The target is a TetR/AcrR family transcriptional regulator from Alphaproteobacteria. Its site is a mostly helical surface where alanines, a valine and an isoleucine lie among charged residues.

Target sequence: MTEKANLTPRDWVIAGLAALGEGGLDAVRVERLAKQLGTTKGSFYWHFADRPALLEAMLHLWEREGTAEPVAKAIAIADPAERLRQITKGALSVTGRGSSVGRAETALRAWAAQNSEVGQRFARIESERIAALSGALAALGYEAAEAGRLAKALYLTLIGLYSVRPYAPELAEDQALLDLVERVIAGAPGR

Starting minibinder, 63 residues: MSKNLTPLEQFELFAKALAANGFKLTVEDFDRLFGSLDDDSEETRKARAEFRRELMEREAEDQ

Modelled complex:
């Protein structure tokens, strides 16, 4: 018996995201997670009504930690160049540090492609990520339409790193995106 | 023109960029994104409250 008195709803959500990243949606099973956490299915039902409630909590954590918190932190940075750097570093950190959210990102995108309600949430989240980048680029002096296109280009580069990292990590070089960001900063109007 | 933005200007640029991507920033979304940072500067807290009020007015007009 592990120290069951210390488990929280977050512990279950993190385990669920890890399972999702390792084996997709079908790997997110209450009994399996209970075994991995050293507890019982009864402990699960103290926190969640059922498996769909856990899945919803997983999506909420992903939305909060993968987007809302980083976007909010970026807004607090007054210097637009530093804001762009920190948005980019934060996104790379999520994908490159063994974060359960980061490891689950590809599986979440696959789920979004096959479930229209999840897809709509994912599209909104991606638009929020792009909007944060676009705002920083506009503040650097880029015209609004160009800032939007550059934001999408930077975002798609990040998605490319996510996509290849599981099978070709040497191609998912974080510095390539960081170097591109520095070129975009250096090239901003008004320098 | 690379210059520091006020918190209110930052909220406005974010909302404009999101709208350009086809998503209208709602009060619910604003609270989810920005409502949890209680250790912000006084300027940021005032800007957040002001911008939130503007969003509420826009939603009321759209009803």
């Amino acid at each position: 018996m592990t120290e069951k008195a210390n488990l929280t709803p977050r512990d279950w959500v993190i385990a669920g995201l890890a399972a999702l990243g390792e084996g997709g949606l079908d790997a997110v099973r209450v009994e399996r997670l209970a075994k991995q956490l050293g507890t019982t299915k009864g402990s699960f039902y103290w926190h969640f009504a059922d498996r769909p409630a856990l899945l919803e909590a997983m999506l909420h954590l992903w939305e909060r930690e993968g987007t809302a918190e980083p976007v909010a932190k970026a807004i607090a940075i007054a210097d637009p160049a530093e804001r762009l750097r920190q948005i980019t570093k934060g996104a790379l950190s999520v994908t490159g540090r063994g974060s359960s959210v980061g490891r689950a990102e590809t599986a979440l995108r696959a789920w979004a492609a096959q479930n229209s309600e999840v897809g709509q949430r994912f599209a909104r989240i991606e638009s929020e990520r792009i909007a944060a980048l676009s705002g920083a680029l506009a503040a650097l002096g880029y015209e609004a339409a160009e800032a939007g296109r550059l934001a999408k280009a930077l975002y798609l580069t990040l998605i490319g790193l996510y996509s290849v990292r599981p099978y070709a990590p040497e191609l998912a070089e974080d510095q390539a995106l960081l170097d591109l960001v520095e070129r975009v900063i250096a090239g901003a109007p008004g320098r | 023109m690379s210059k520091n933005l006020t918190p209110l200007e930052q909220f406005e640029l974010f909302a404009k960029a999101l709208a350009a991507n086809g998503f209208k920033l709602t009060v619910e979304d604003f609270d989810r994104l920005f409502g949890s940072l209680d250790d912000d500067s006084e300027e940021t807290r005032k800007a957040r409250a002001e911008f939130r009020r503007e969003l509420m007015e826009r939603e009321a007009e759209d009803q």

All structures and outcomes here are computed, and no experiment confirms them. Substitutions always belong to the binder, and target residues are marked as such. Each candidate is built on, and compared with, the best design so far.

## Candidate 1

Problem: How does the starting design respond to M1F/Q10Y/F34M?

Solution: The predicted loss is large. In helix 1, Q10 had hydrogen-bonded to target I75 and R83, while F34 in helix 2 covered target V71, A72 and I75. M1 had no lasting contact. The variant cannot be placed reliably, and no single substitution can be blamed.

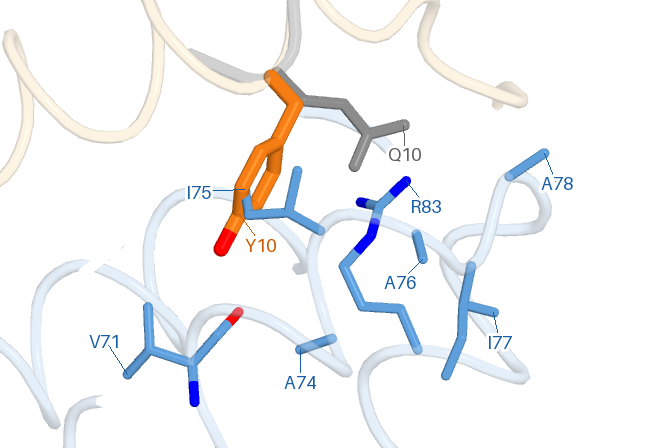
Q10Y overlaid on the earlier pose near target I75 and R83, with the old side chain gray, the new one orange and target residues blue. Dashes in these pictures mark polar contacts in a single prediction; only those that persist from model to model count as bonds in the text.

## Candidate 2

Problem: What does L33E/L37E do in helix 2 and the following loop?

Solution: It is expected to hurt badly. L33 had rested against target A68 and E128, and L37 against target A72. No dependable pose remains, plausibly because glutamate is costly to bury against alanine and is repelled by target E128.

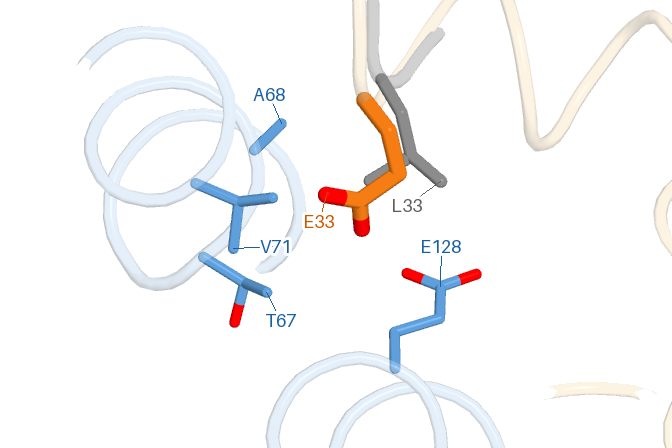
L33E beside target A68, V71 and E128.

## Candidate 3

Problem: How does N4I/D29E/F34K fare?

Solution: It is predicted to bind far more weakly, with no reliable placement. N4 had touched target A78, and D29 formed a salt bridge with target R124. D29E preserves charge, so the likelier culprit is lysine on the nonpolar patch that F34 covered.

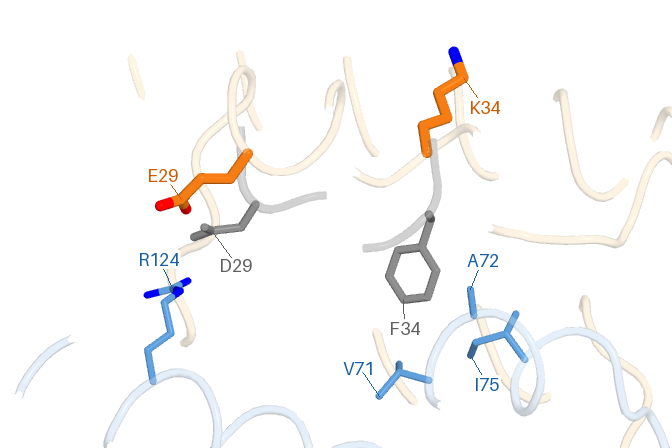
D29E/F34K overlaid on the earlier pose near target V71, A72, I75 and R124.

## Candidate 4

Problem: What follows from L8Y/K16E/R32Y, spread across the first two helices?

Solution: This is a predicted loss. Positions 8 and 16 make no steady contact before or after. R32 gives up its salt bridge to target E128, while Y32 lies against target H60 and A68 and hydrogen-bonds to the backbone of target R64. The lost bridge may matter, but so may indirect effects of the other substitutions.

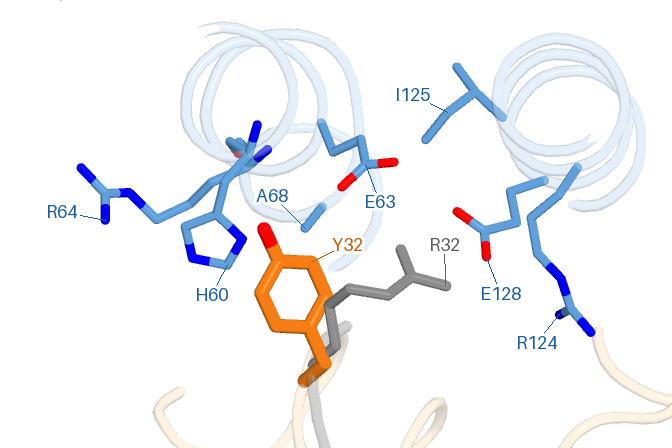
R32Y among target H60, R64, A68 and E128.

## Candidate 5

Problem: What happens with F14L/L18F/F23G, in helix 1 and the next loop?

Solution: Binding is predicted to weaken sharply, and the pose becomes uncertain. F14 had contacted target V71, E128, A131 and A132, L18 sat over target S127, E128 and A131, and F23 covered target A123, R124 and S127. Removing two rings and adding one elsewhere probably spoils this continuous fit.

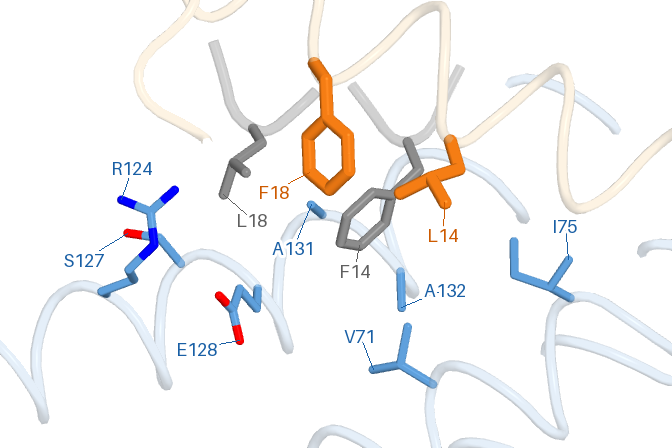
F14L/L18F overlaid on the earlier pose near target V71, S127, E128 and A131.

## Candidate 6

Problem: Does N4R/R32Y/F34I help or hurt?

Solution: It is expected to hurt greatly, leaving no convincing pose. The original residues had met target A78, E128 and the patch around V71, respectively. Isoleucine is nonpolar but may lack the reach of F34, though its effect is not isolated here.

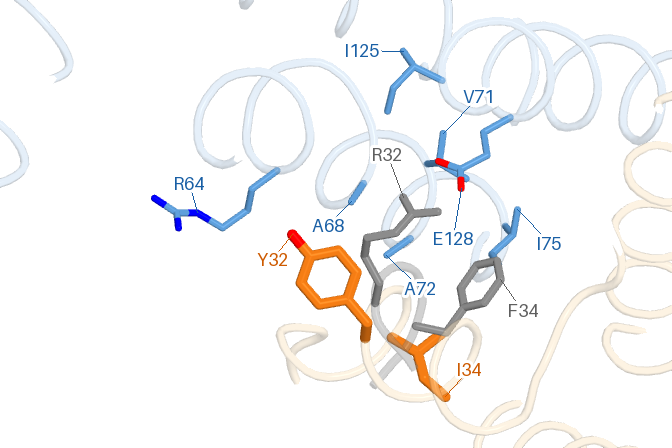
R32Y/F34I near target R64, V71, I75 and E128.

## Candidate 7

Problem: What is the effect of L5I/A17I/L33Y?

Solution: A large loss is predicted. L5 had touched target A139, A17 target A131, and L33 target A68 and E128. Extra bulk at 17 or 33 could crowd these close approaches, but the variant has no trustworthy pose to check.

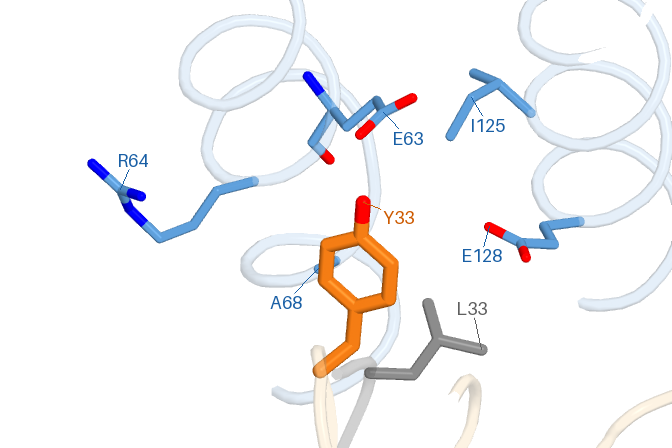
L33Y overlaid on the earlier pose near target R64, A68 and E128.

## Candidate 8

Problem: What does Q10S do on its own in helix 1?

Solution: It brings a large predicted gain and becomes the best design so far. Serine loses glutamine's hydrogen bond to the backbone of target I75, yet still touches that residue and bonds to target R83. L5 gains a backbone-to-backbone hydrogen bond with target A78, suggesting that the shorter side chain lets the binder's opening loop settle closer.

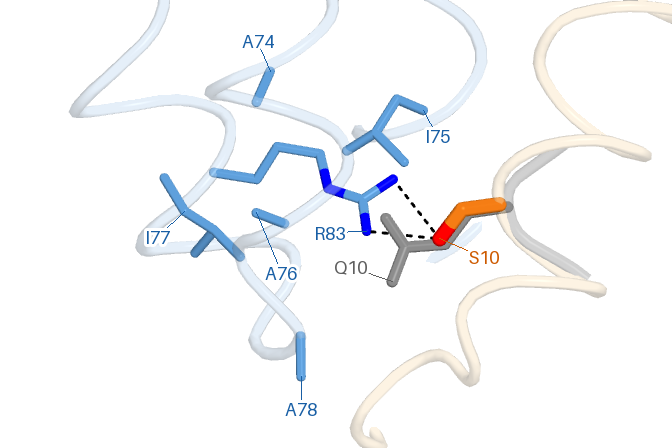
Q10S beside target I75, A78 and R83.

## Candidate 9

Problem: With S10 in place, how does L18M/R32Y/L37M compare?

Solution: Predicted binding is about the same, so the set is not kept. Both methionines retain the leucines' partners. Y32 exchanges the salt bridge to target E128 for contact with target R64 and A68. A neutral total can conceal opposing effects.

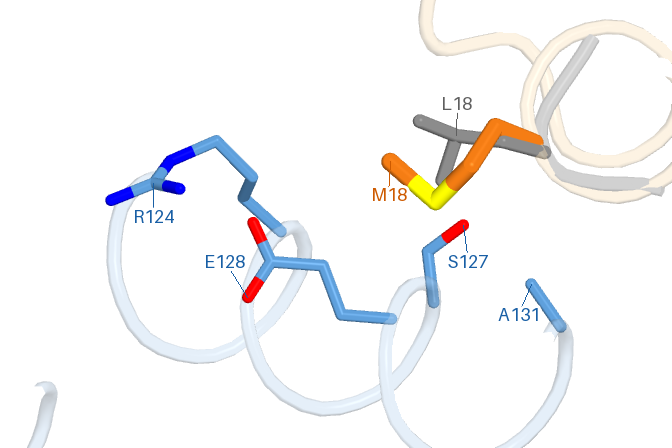
L18M beside target S127, E128 and A131.

## Candidate 10

Problem: How does F14K, in helix 1, affect binding?

Solution: It is predicted to weaken binding severely, and no reliable pose emerges. The ring had spanned two target helices, from V71 to A131 and A132. Lysine might pair with target E128, but that apparently cannot repay losing the ring and burying a charge.

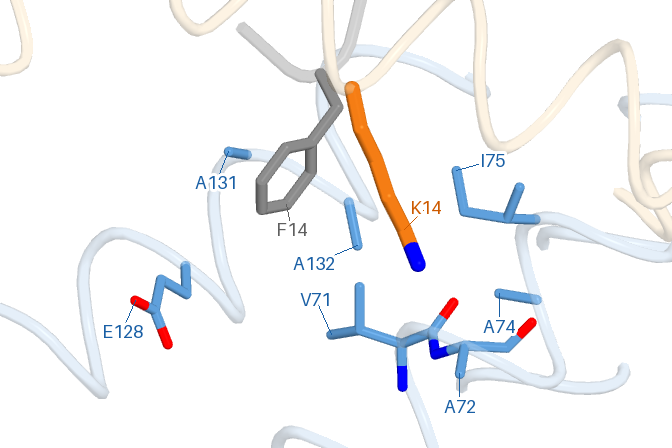
F14K overlaid on the earlier pose near target V71, E128, A131 and A132.

## Candidate 11

Problem: What comes of A19E/E42P, in helices 1 and 3?

Solution: The prediction is essentially unchanged, and neither substitution is kept. Neither position holds a steady contact before or after, which probably explains the tolerance.

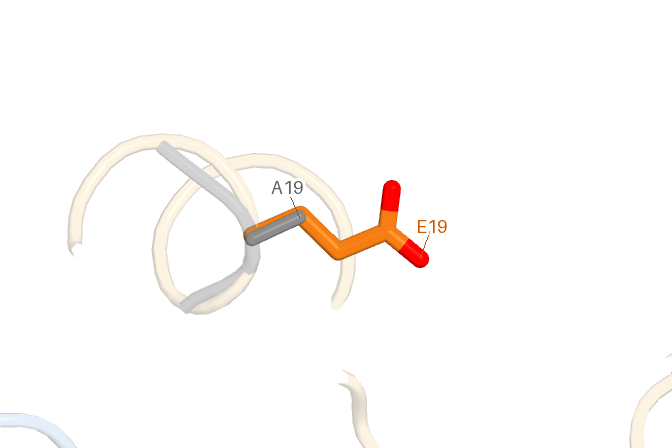
A19E, with no target residue near enough to draw.

## Candidate 12

Problem: What does F34D do in helix 2?

Solution: The design is predicted to bind much more weakly. Aspartate keeps none of the ring's contacts with target V71, A72 and I75, as expected of a short, charged group facing a nonpolar surface. F14 now reaches target I75 and L33 reaches target V71, without making up the difference.

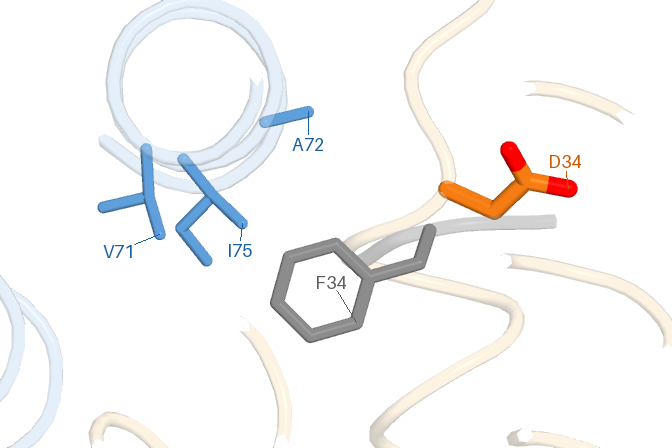
F34D near target V71, A72 and I75.

## Candidate 13

Problem: Where does L8Y/S10Q/F23S lead?

Solution: It leads to a predicted loss. Y8 finds no steady partner, and Q10 hydrogen-bonds to target R83 and the backbone of I75 and I77. S23 only grazes target S127, giving up the ring's contacts with target A123 and R124. Both this lost packing and the reversal of Q10S probably contribute, despite the added hydrogen bonds.

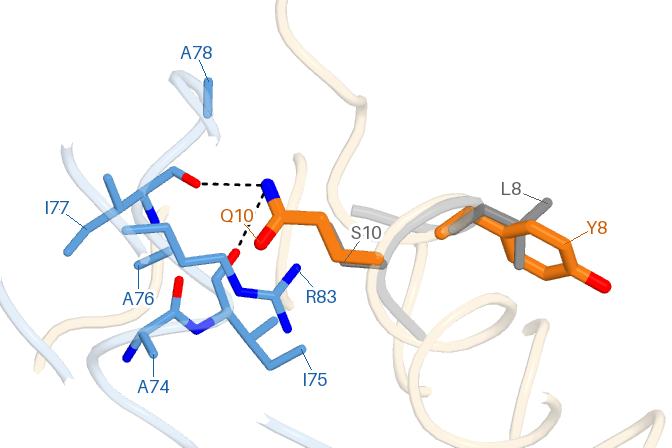
L8Y/S10Q with target I75, I77 and R83.

## Candidate 14

Problem: How does the pair L18M/L37M perform?

Solution: It is predicted to strengthen binding and is carried forward. M18 still meets target S127, E128 and A131, and M37 still meets target A72. Elsewhere, F14 adds target I75, L33 adds target V71, and N21 hydrogen-bonds to target S127. Flexible methionines may let their neighbours seat better. Comparison with candidate 9 suggests that R32Y cancels this benefit.

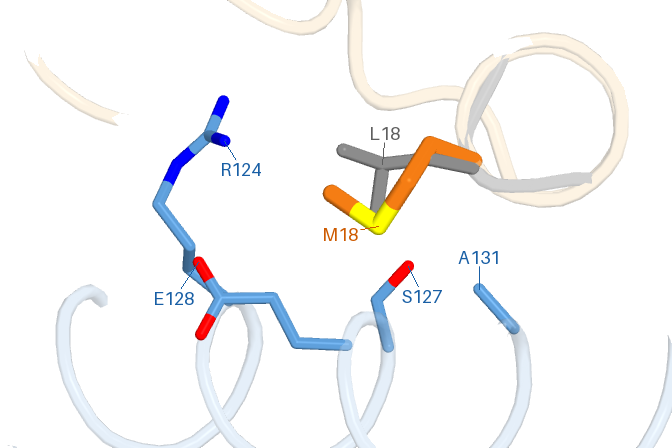
L18M with target R124, S127, E128 and A131.

## Candidate 15

Problem: What happens on adding L5P/A17G/D40N?

Solution: The design is predicted to bind more tightly and becomes the best so far. P5 loses the backbone hydrogen bond to target A78, but keeps target A139 and adds P80. G17 only brushes target A131 and S134, and position 40 still has no steady contact. N4 gains target D79, L13 gains target A139, and N21 bonds to the backbone of target S127. Proline may stiffen the loop and glycine may allow a closer approach, but their effects are not separated.

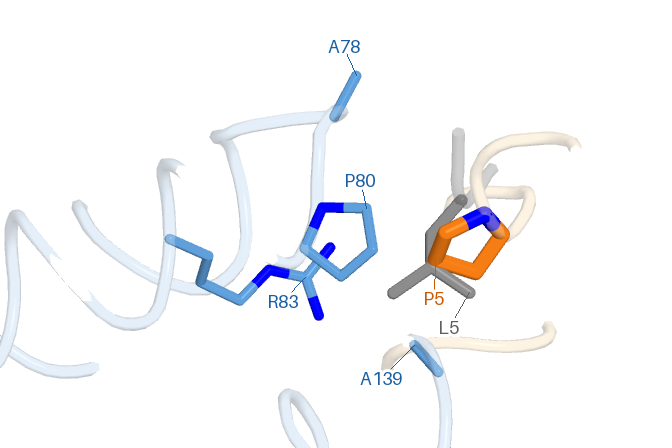
L5P beside target A78, P80 and A139.

## Candidate 16

Problem: How does L33F fare in helix 2?

Solution: It is expected to hurt, so leucine stays. The ring meets the same target residues, A68, V71 and E128, but packing is lost between S10 and target I75, M18 and target S127, and D29 and target R124. R32 also nears the like charge of target R124. The larger side chain seems to shift the binder.

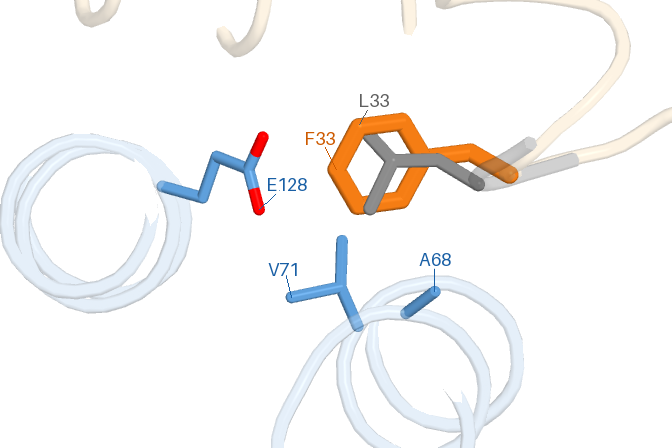
L33F beside target A68, V71 and E128.

## Candidate 17

Problem: What results from S10G/F11P/F34E?

Solution: The predicted loss is large, with no dependable pose. S10 had bonded to target R83, and all three residues had touched target I75. Glycine and proline may destabilize helix 1, while E34 echoes the unfavorable charge of F34D.

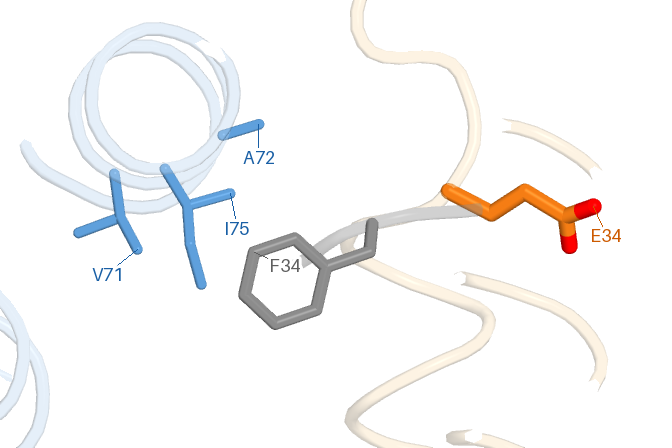
F34E overlaid on the earlier pose near target V71, A72 and I75.

## What the predictions favor

The best design overall is candidate 15, which carries L5P/Q10S/A17G/L18M/L37M/D40N and is predicted to bind far more tightly than the start.

Final sequence: MSKNPTPLESFELFAKGMAANGFKLTVEDFDRLFGSMDDNSEETRKARAEFRRELMEREAEDQ

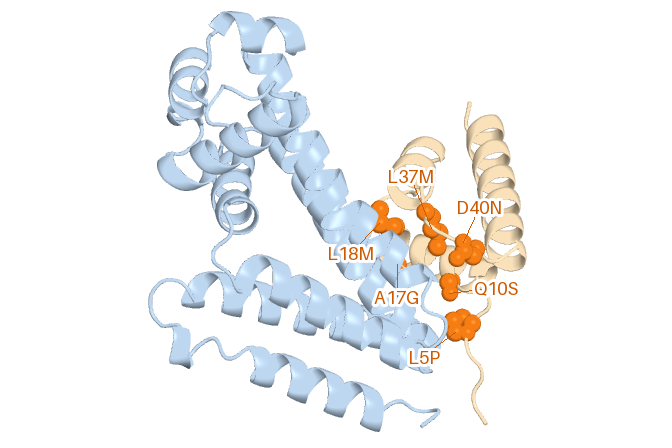
The final complex, with the target pale blue, the binder pale orange and side chains that differ from the start as orange spheres.

The predictions favor a nonpolar core over target V71, A72, I75, A131 and A132. Phenylalanines at binder positions 14 and 34 carry it, supported by F11, with F23 extending the packing toward target A123. Leucine suits position 33 better than phenylalanine. Methionines at 18 and 37 are favored as a pair, with M37 ending up against target I75 and A76.

Around this core, a small serine at 10 is preferred to glutamine for bonding to target R83. N21 bonds to target S127, and D29 and R32 pair with target R124 and E128, respectively. P5 and G17 are supported only as a set with N40.

The predictions argue against charge at 14 or 34, extra bulk at 33, and probably tyrosine at 32, acidic residues at 33 and 37, or a small residue at 23. This target appears to reward a close nonpolar fit more than additional hydrogen bonds alone.